# Shaping a minibinder against ribosome-binding factor A

The surface this binder covers on bacterial ribosome-binding factor A has two parts: a helix with a hydrophobic stripe edged by charges, and a sheet with exposed arginines. The 86-residue minibinder lays its second and third helices across them.

Target sequence: MSPASHRHERVGEEIAHEINAMLAGELKDPRLEGSVIASEVRVQPDMKHARVFINVQGTNKEQSDAIKALEHASGYIRRELVERLQLRRVPELHFTLDLSQEHVERIERLLKEMKKDKPSAAEQ

Starting binder: SLRARFLRLVERARRTGDYDWLFDELVRRRRRLLAFIRAAEAAAIAGLDEPGGEELFEATERRIEGLFEDFISNLEMVVREVRKDQ

Computed backbone of the complex, before any changes:
Amino acid sequence: MSPASHRHERVGEEIAHEINAMLAGELKDPRLEGSVIASEVRVQPDMKHARVFINVQGTNKEQSDAIKALEHASGYIRRELVERLQLRRVPELHFTLDLSQEHVERIERLLKEMKKDKPSAAEQ
Amino acid sequence: SLRARFLRLVERARRTGDYDWLFDELVRRRRRLLAFIRAAEAAAIAGLDEPGGEELFEATERRIEGLFEDFISNLEMVVREVRKDQ
Repeated sequence: MSPASHRHERVGEEIAHEINAMLAGELKDPRLEGSVIASEVRVQPDMKHARVFINVQGTNKEQSDAIKALEHASGYIRRELVERLQLRRVPELHFTLDLSQEHVERIERLLKEMKKDKPSAAEQ
Repeated sequence: SLRARFLRLVERARRTGDYDWLFDELVRRRRRLLAFIRAAEAAAIAGLDEPGGEELFEATERRIEGLFEDFISNLEMVVREVRKDQ
């Protein structure tokens, strides 16, 4: 049982929660008004860096624009995290598209399509 | 190559008539792909503090995208081949 060894994981969950609260109505950039969610935050054990994985439903341009908007707002987001989480230091935030969910969903659809085609196996 | 491996899976299913096995094998390969990708992401994140770490992470992201696209392209091919067998 090592509370210190899990601190960065807990901080990552708290950061994700607060970023999603900000995305829900506190960030006024129109590029962030759609379906934009922080799906995961991975904080390094030394607390210097965090990767913020962003899920954006939209075109490639809308996805790119959302990342640019978050990078532009990074200073504001970090200042809010200090206040909301009572952190002495907030990790540097690196925003990245979470394309894994979209790709996984596409793979699942293709596998479901193959399973649905089994009516031909009934004829065999 | 991934294409060659997927074609061999289809050919085995055709020879045996066992398309449930083909489905299960593709599900197992998807699991292995996802496990590999997660490990690669974790390693790239762990390296962010080192010189060139940000560039390495960006390169890892591009490689992961390629792995997904390659898997998806070949899975689409398998779906098409199975439909021909109907």

All structures and binding effects here are computed estimates that only experiments could confirm. Each trial ranks a variant against the incumbent, the best design so far. Mutations always belong to the binder.

## Trial 1: A42W/D49H/R83N

Is A42W/D49H/R83N likely to hurt the interaction? No, predicted binding stays about the same, so the start remains the incumbent. Binder Trp42 packs against target Arg42, and His49 removes a negative charge near target Asp46. However, Asn83 gives up salt bridges to target Glu113 and Asp117, so gains and losses may cancel.

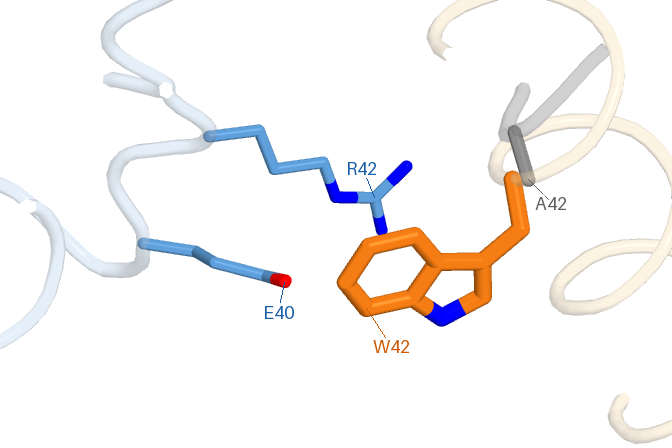
A42W beside target Glu40 and Arg42, with the old side chain gray, the new one orange and target residues blue. Each close-up shows one of several predicted models, with close polar atoms joined by dashes; the text follows the consensus of the predictions, so the two can differ.

## Trial 2: R30K

What does R30K do to binding? Essentially nothing in the prediction, and it is not kept. On helix 2, lysine preserves the arginine's salt bridge to target Glu108 and its packing against Ile107, as suits another long, positive side chain.

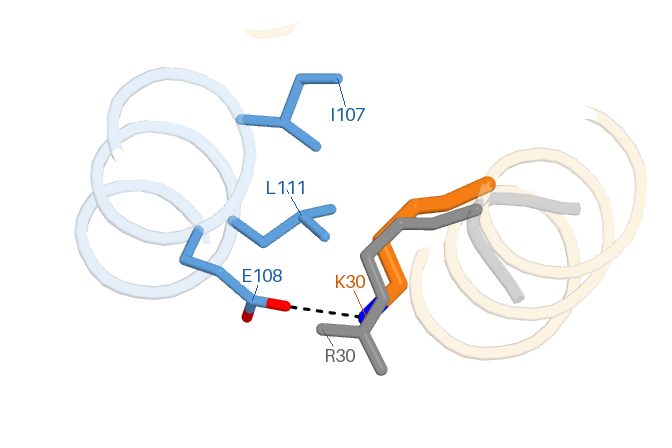
R30K with target Ile107, Glu108 and Leu111.

## Trial 3: E65S

Is E65S enhancing, neutral or detrimental for affinity? Neutral, as modelled, so the incumbent stays. The helix 3 glutamate hydrogen-bonds to target His103, which the shorter serine hardly reaches. That bond seems to contribute little.

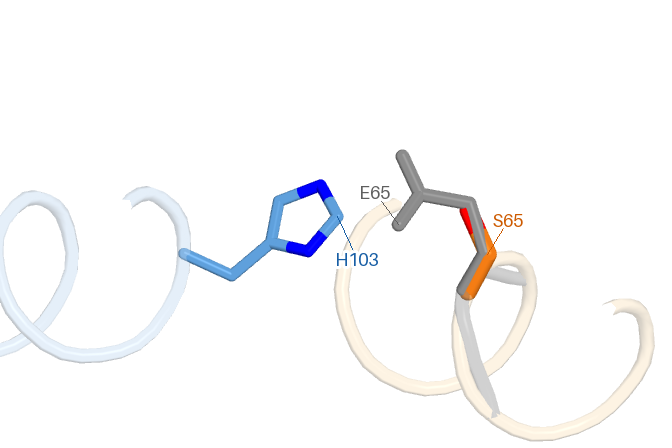
E65S near target His103, with the old binder laid onto the new pose.

## Trial 4: E76Y/V78A

Is E76Y/V78A better, worse or a tie? Far worse by prediction, and it is dropped. In the incumbent, Glu76 pairs with target Arg106 and rests against Leu110, while binder Val78 grazes target Met114. The variant cannot be placed reliably, so its contacts are unknown. Losing the charge pair could matter, but neither mutation is tested alone.

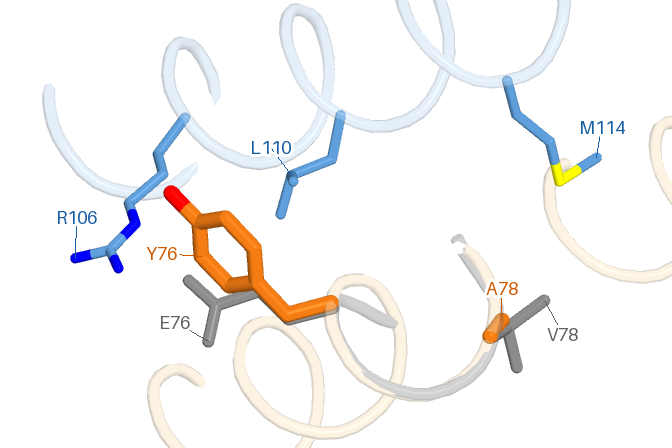
E76Y/V78A laid onto the earlier design's pose, with target Arg106, Leu110 and Met114.

## Trial 5: E54H

What is the consequence of E54H for binding? None of note is predicted, and Glu54 stays. Histidine at this helix 3 position trades a salt bridge with target Arg51 for glancing contact with Arg51 and His94, suggesting that the bridge is dispensable in this design.

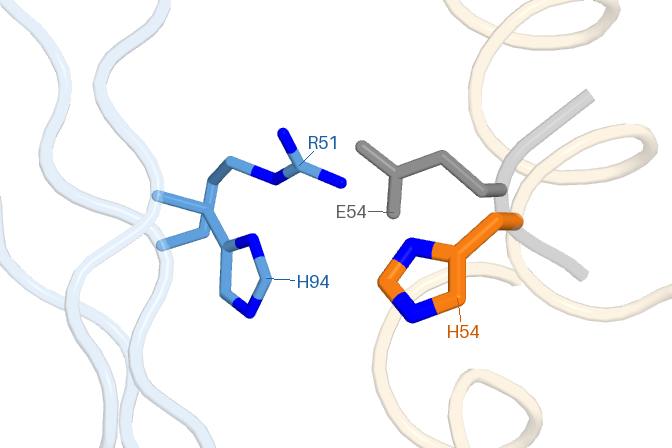
E54H with target Arg51 and His94.

## Trial 6: I37K/L75I

Does binding rise after I37K/L75I? Yes, it is predicted to rise, and this variant becomes the incumbent. On helix 2, Lys37 reaches target Ser100, where isoleucine had no lasting contact. On helix 3, Leu75 covered target Ile107, Leu110 and Leu111, but Ile75 keeps only Leu110. Binder Leu48 and Phe57 also gain packing against target Arg51 and Thr96, respectively. Neither mutation can be credited separately.

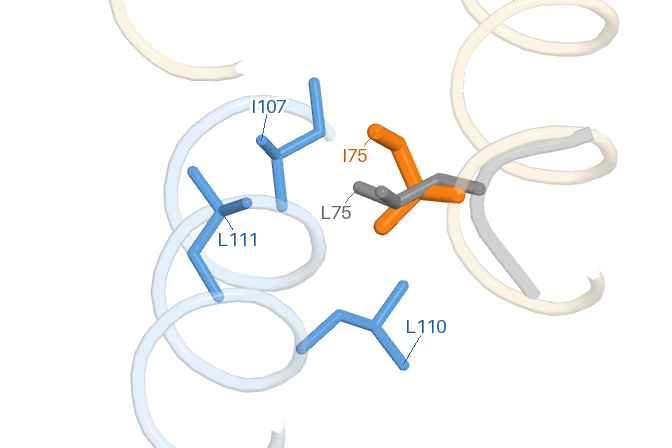
L75I with target Ile107, Leu110 and Leu111.

## Trial 7: L26F/I45W/E54Y

Would L26F/I45W/E54Y hurt the interaction? Yes, it is expected to, and it is set aside. Binder Phe26 only brushes target Leu111, where leucine packed against Leu111 and Met114. Binder Trp45 still meets target Arg42 but loses Arg51 and a backbone hydrogen bond to Gln44. Binder Tyr54 forfeits the salt bridge to target Arg51. Together, the bulky rings may fit less closely.

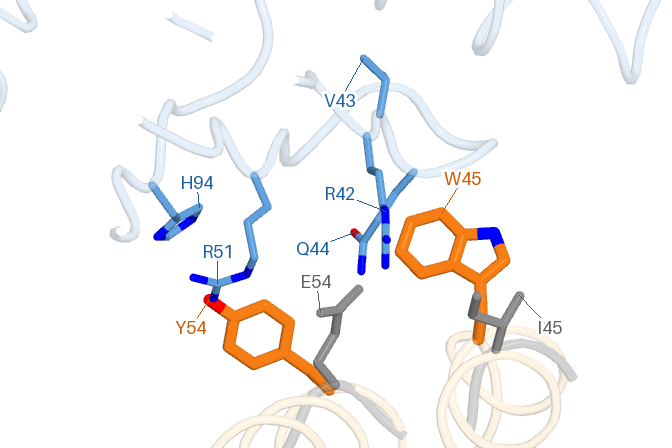
I45W/E54Y near target Arg42, Gln44, Arg51 and His94, with the old binder laid onto the new pose.

## Trial 8: A42N/D49G/I75L

How does A42N/D49G/I75L affect binding? It improves predicted binding, and all three mutations carry forward. Binder Asn42 hydrogen-bonds to target Arg42, which alanine scarcely reached. In the binder's loop, Gly49 removes an acid near target Asp46, and nearby binder Ala46 and Leu48 gain backbone hydrogen bonds to target Gln44. The restored Leu75 again spans target Ile107, Leu110 and Leu111. Any of these changes could contribute.

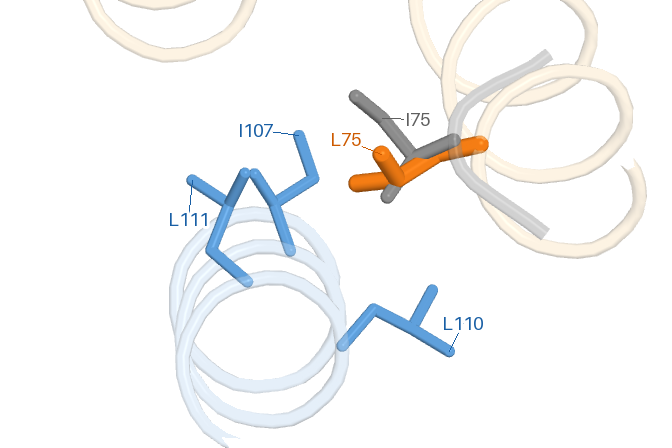
I75L with target Ile107, Leu110 and Leu111.

## Trial 9: F68S

Does F68S enhance affinity, reduce it or leave it alone? Computed affinity is about unchanged, and Phe68 stays. On helix 3, serine keeps contact with target His103 but loses the ring's packing against Ile107. Even a large hydrophobic contact can apparently be spared.

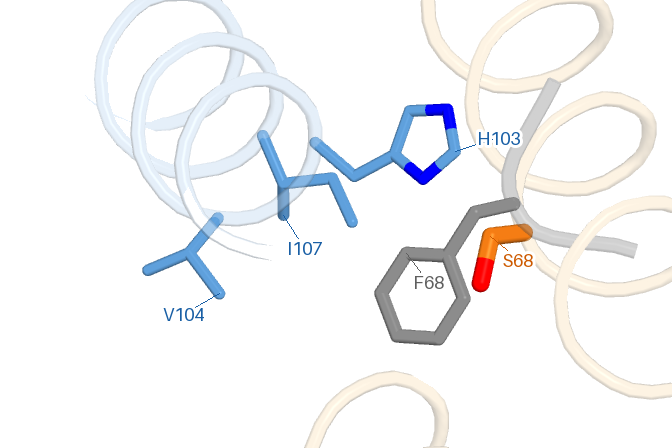
F68S with target His103, Val104 and Ile107.

## Trial 10: G47R

Would you call G47R better, worse or a tie? Far better, by prediction, making it the incumbent. Like the glycine, this arginine at the end of helix 2 only skims target Gln44. Elsewhere, binder Glu41 gains packing against target Arg42, and binder Glu65 regains its hydrogen bond to target His103. The contacts do not explain so large a gain, though replacing a flexible glycine might steady the helix.

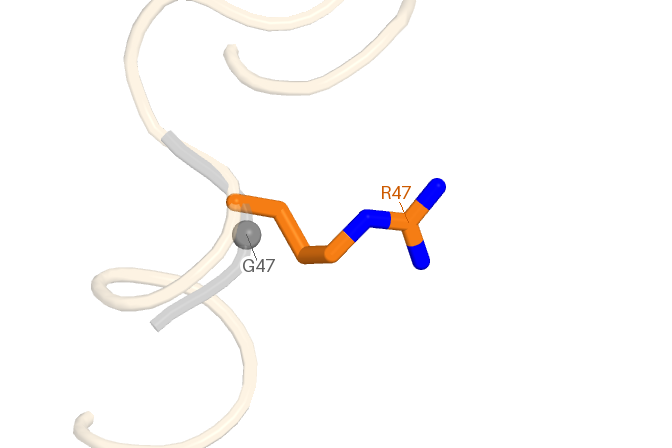
G47R, with no target residue close enough to be drawn.

## Trial 11: F57V

What follows for binding from F57V? A large predicted decline, so Phe57 stays. From helix 3, its ring lies across target Arg51, Phe53 and Thr96, whereas valine reaches only Arg51. Binder Glu54 also loses its salt bridge to that arginine. The broad ring probably helps seat the binder on the sheet.

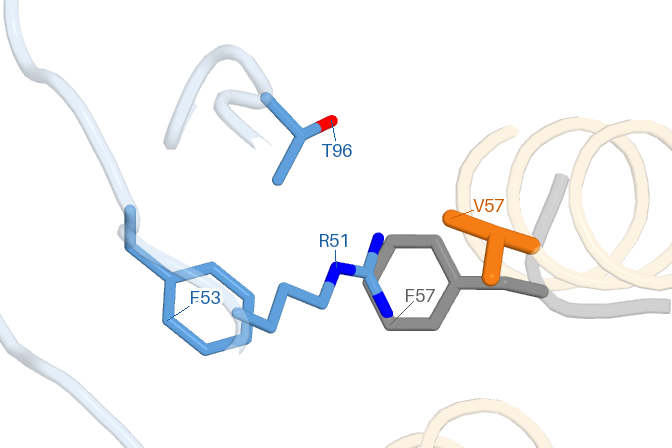
F57V with target Arg51, Phe53 and Thr96.

## Trial 12: E41L/E65N/L75F

Does binding strengthen with E41L/E65N/L75F? No, modelled binding falls sharply, and the incumbent stands. Binder Leu41 still meets target Phe53 but cannot form the salt bridge to Arg42, and binder Arg38 loses its bridge to target Glu40. Binder Asn65 loses the hydrogen bond to target His103, while binder Phe75 exchanges target Ile107 for Met114. The lost charge pairs are plausible causes, although no mutation is isolated.

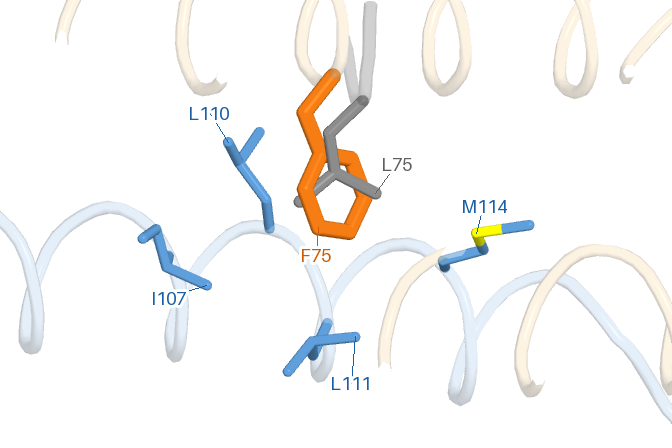
L75F with target Ile107, Leu110, Leu111 and Met114.

## Trial 13: L26T/V79Q

Is L26T/V79Q likely to weaken the interaction? No, it is predicted to stay about level, and neither mutation is kept. The smaller Thr26 loosens contact with target Met114. Binder Gln79 replaces valine's packing against target Leu110 and Glu113 with a hydrogen bond to Glu113 and contact with Met114, perhaps compensating.

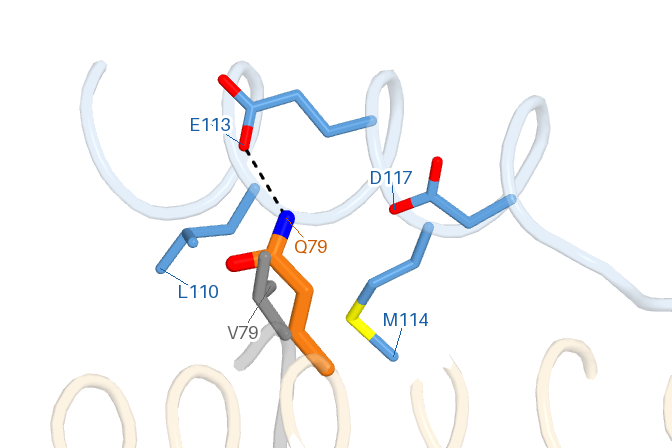
V79Q with target Leu110, Glu113, Met114 and Asp117.

## Trial 14: R30N

What does R30N mean for binding? No real effect is predicted, and Arg30 stays. Asparagine still meets target Ile107 but loses the salt bridge to Glu108 and the packing against Leu111. A positive charge here appears optional.

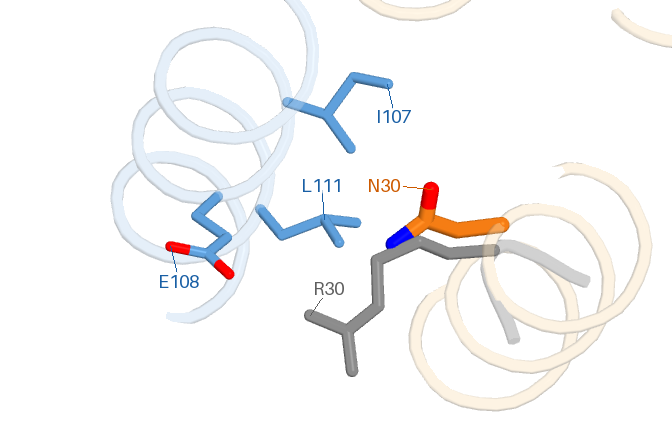
R30N with target Ile107, Glu108 and Leu111.

## Trial 15: K37S/E54Y/F57W

Is K37S/E54Y/F57W enhancing, neutral or detrimental? Strongly detrimental to predicted affinity, so it is dropped. Binder Ser37 removes a positive charge near target Arg42 but finds no steady partner. Binder Tyr54 and Trp57 leave the sheet around target Arg51 for target Glu71 and Ile67, respectively. This suggests a displaced binder, perhaps because the larger rings do not fit the original site.

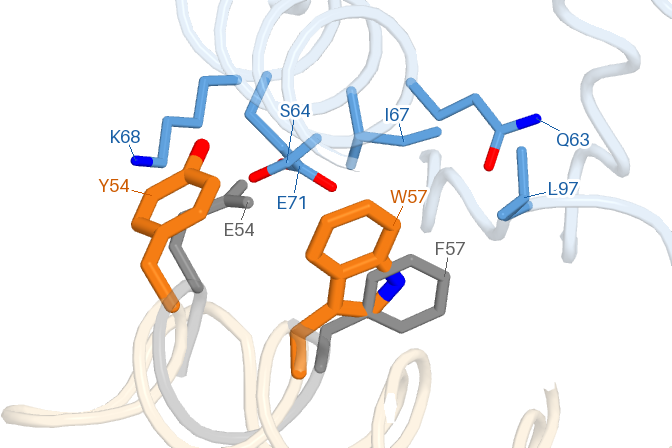
F57W/E54Y near target Ile67, Lys68 and Glu71, with the old binder laid onto the new pose.

## Trial 16: F71I/R83L

Does F71I/R83L come out better, worse or tied? Roughly tied in the prediction, leaving the incumbent in place. On helix 3, Ile71 only grazes target Ile107, where the ring packed, and Leu83 gives up the salt bridge to target Glu113. Binder Phe68 gains contact with target Val104, possibly offsetting these losses.

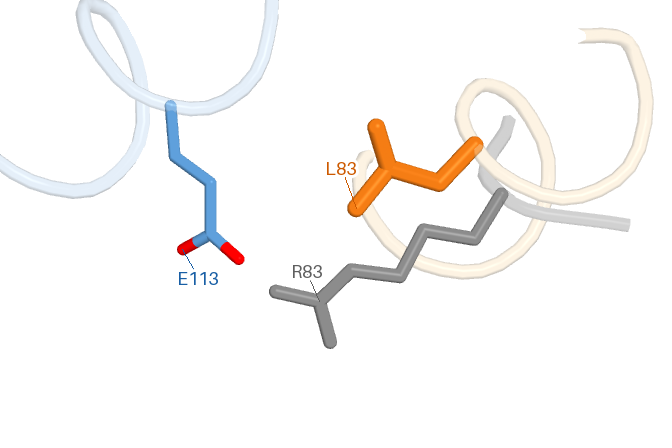
R83L with target Glu113.

## Trial 17: E41R

What is the consequence of E41R for binding? A steep computed decline, so Glu41 stays. This helix 2 glutamate pairs with target Arg42 and rests against Phe53. Arginine makes no lasting contact, and the binder sits differently, plausibly because repulsion replaces attraction.

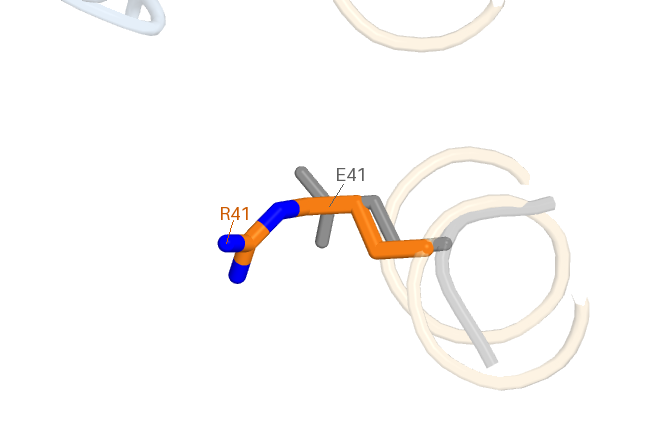
E41R with the old binder laid onto the new pose and no target residue close enough to be drawn.

## Trial 18: Q86E

Does binding rise after Q86E? No, predicted binding stays flat, and the mutation is not kept. The binder's terminal glutamine has no steady partner, while glutamate puts a like charge near target Asp117. A mobile chain end may soften that repulsion.

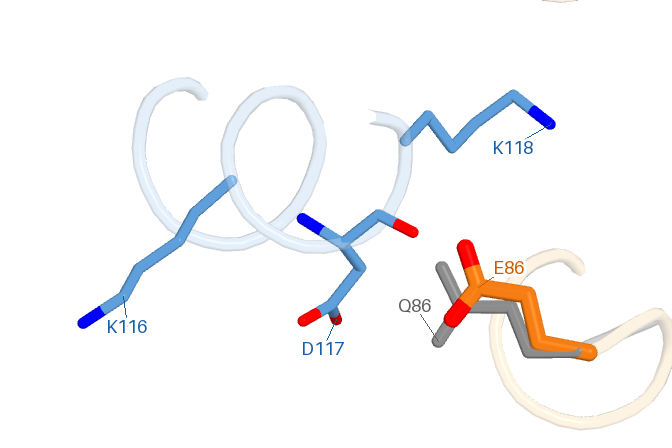
Q86E with target Lys116, Asp117 and Lys118.

## What this target wants

The best design is the variant from trial 10, which carries I37K/A42N/G47R/D49G and is predicted to bind far better than the start.

Final binder: SLRARFLRLVERARRTGDYDWLFDELVRRRRRLLAFKRAAENAAIARLGEPGGEELFEATERRIEGLFEDFISNLEMVVREVRKDQ

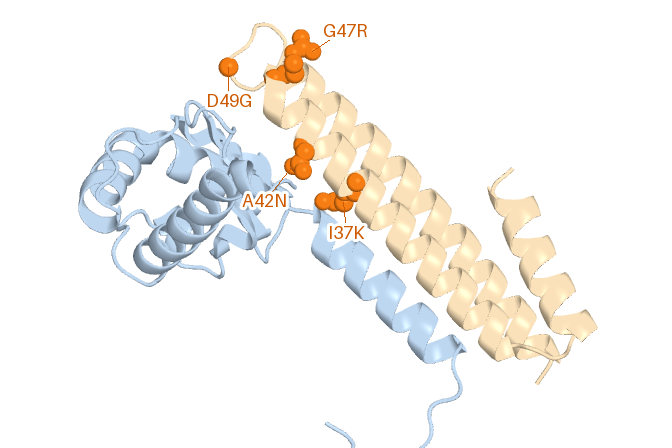
The final complex, with the target pale blue, the binder pale orange and side chains that differ from the start as orange spheres.

The predictions favor a close fit to the target's sheet. Single mutations support an acid at binder position 41, facing target Arg42, and phenylalanine at 57, covering target Arg51, Phe53 and Thr96. They also strongly favor arginine over glycine at 47, for uncertain reasons. Lysine at 37, a hydrogen-bonding asparagine at 42 and an uncharged glycine at 49 have support only in combinations.

Along the target's helix, the favored design presents hydrophobic side chains such as Phe23, Ile72 and Leu75, while binder positions 30, 65, 68, 71, 79 and 83 each tolerate at least one substitution. The predictions argue against a positive charge at 41, a small side chain at 57, several new bulky rings around the sheet at once, and the E76Y/V78A pair.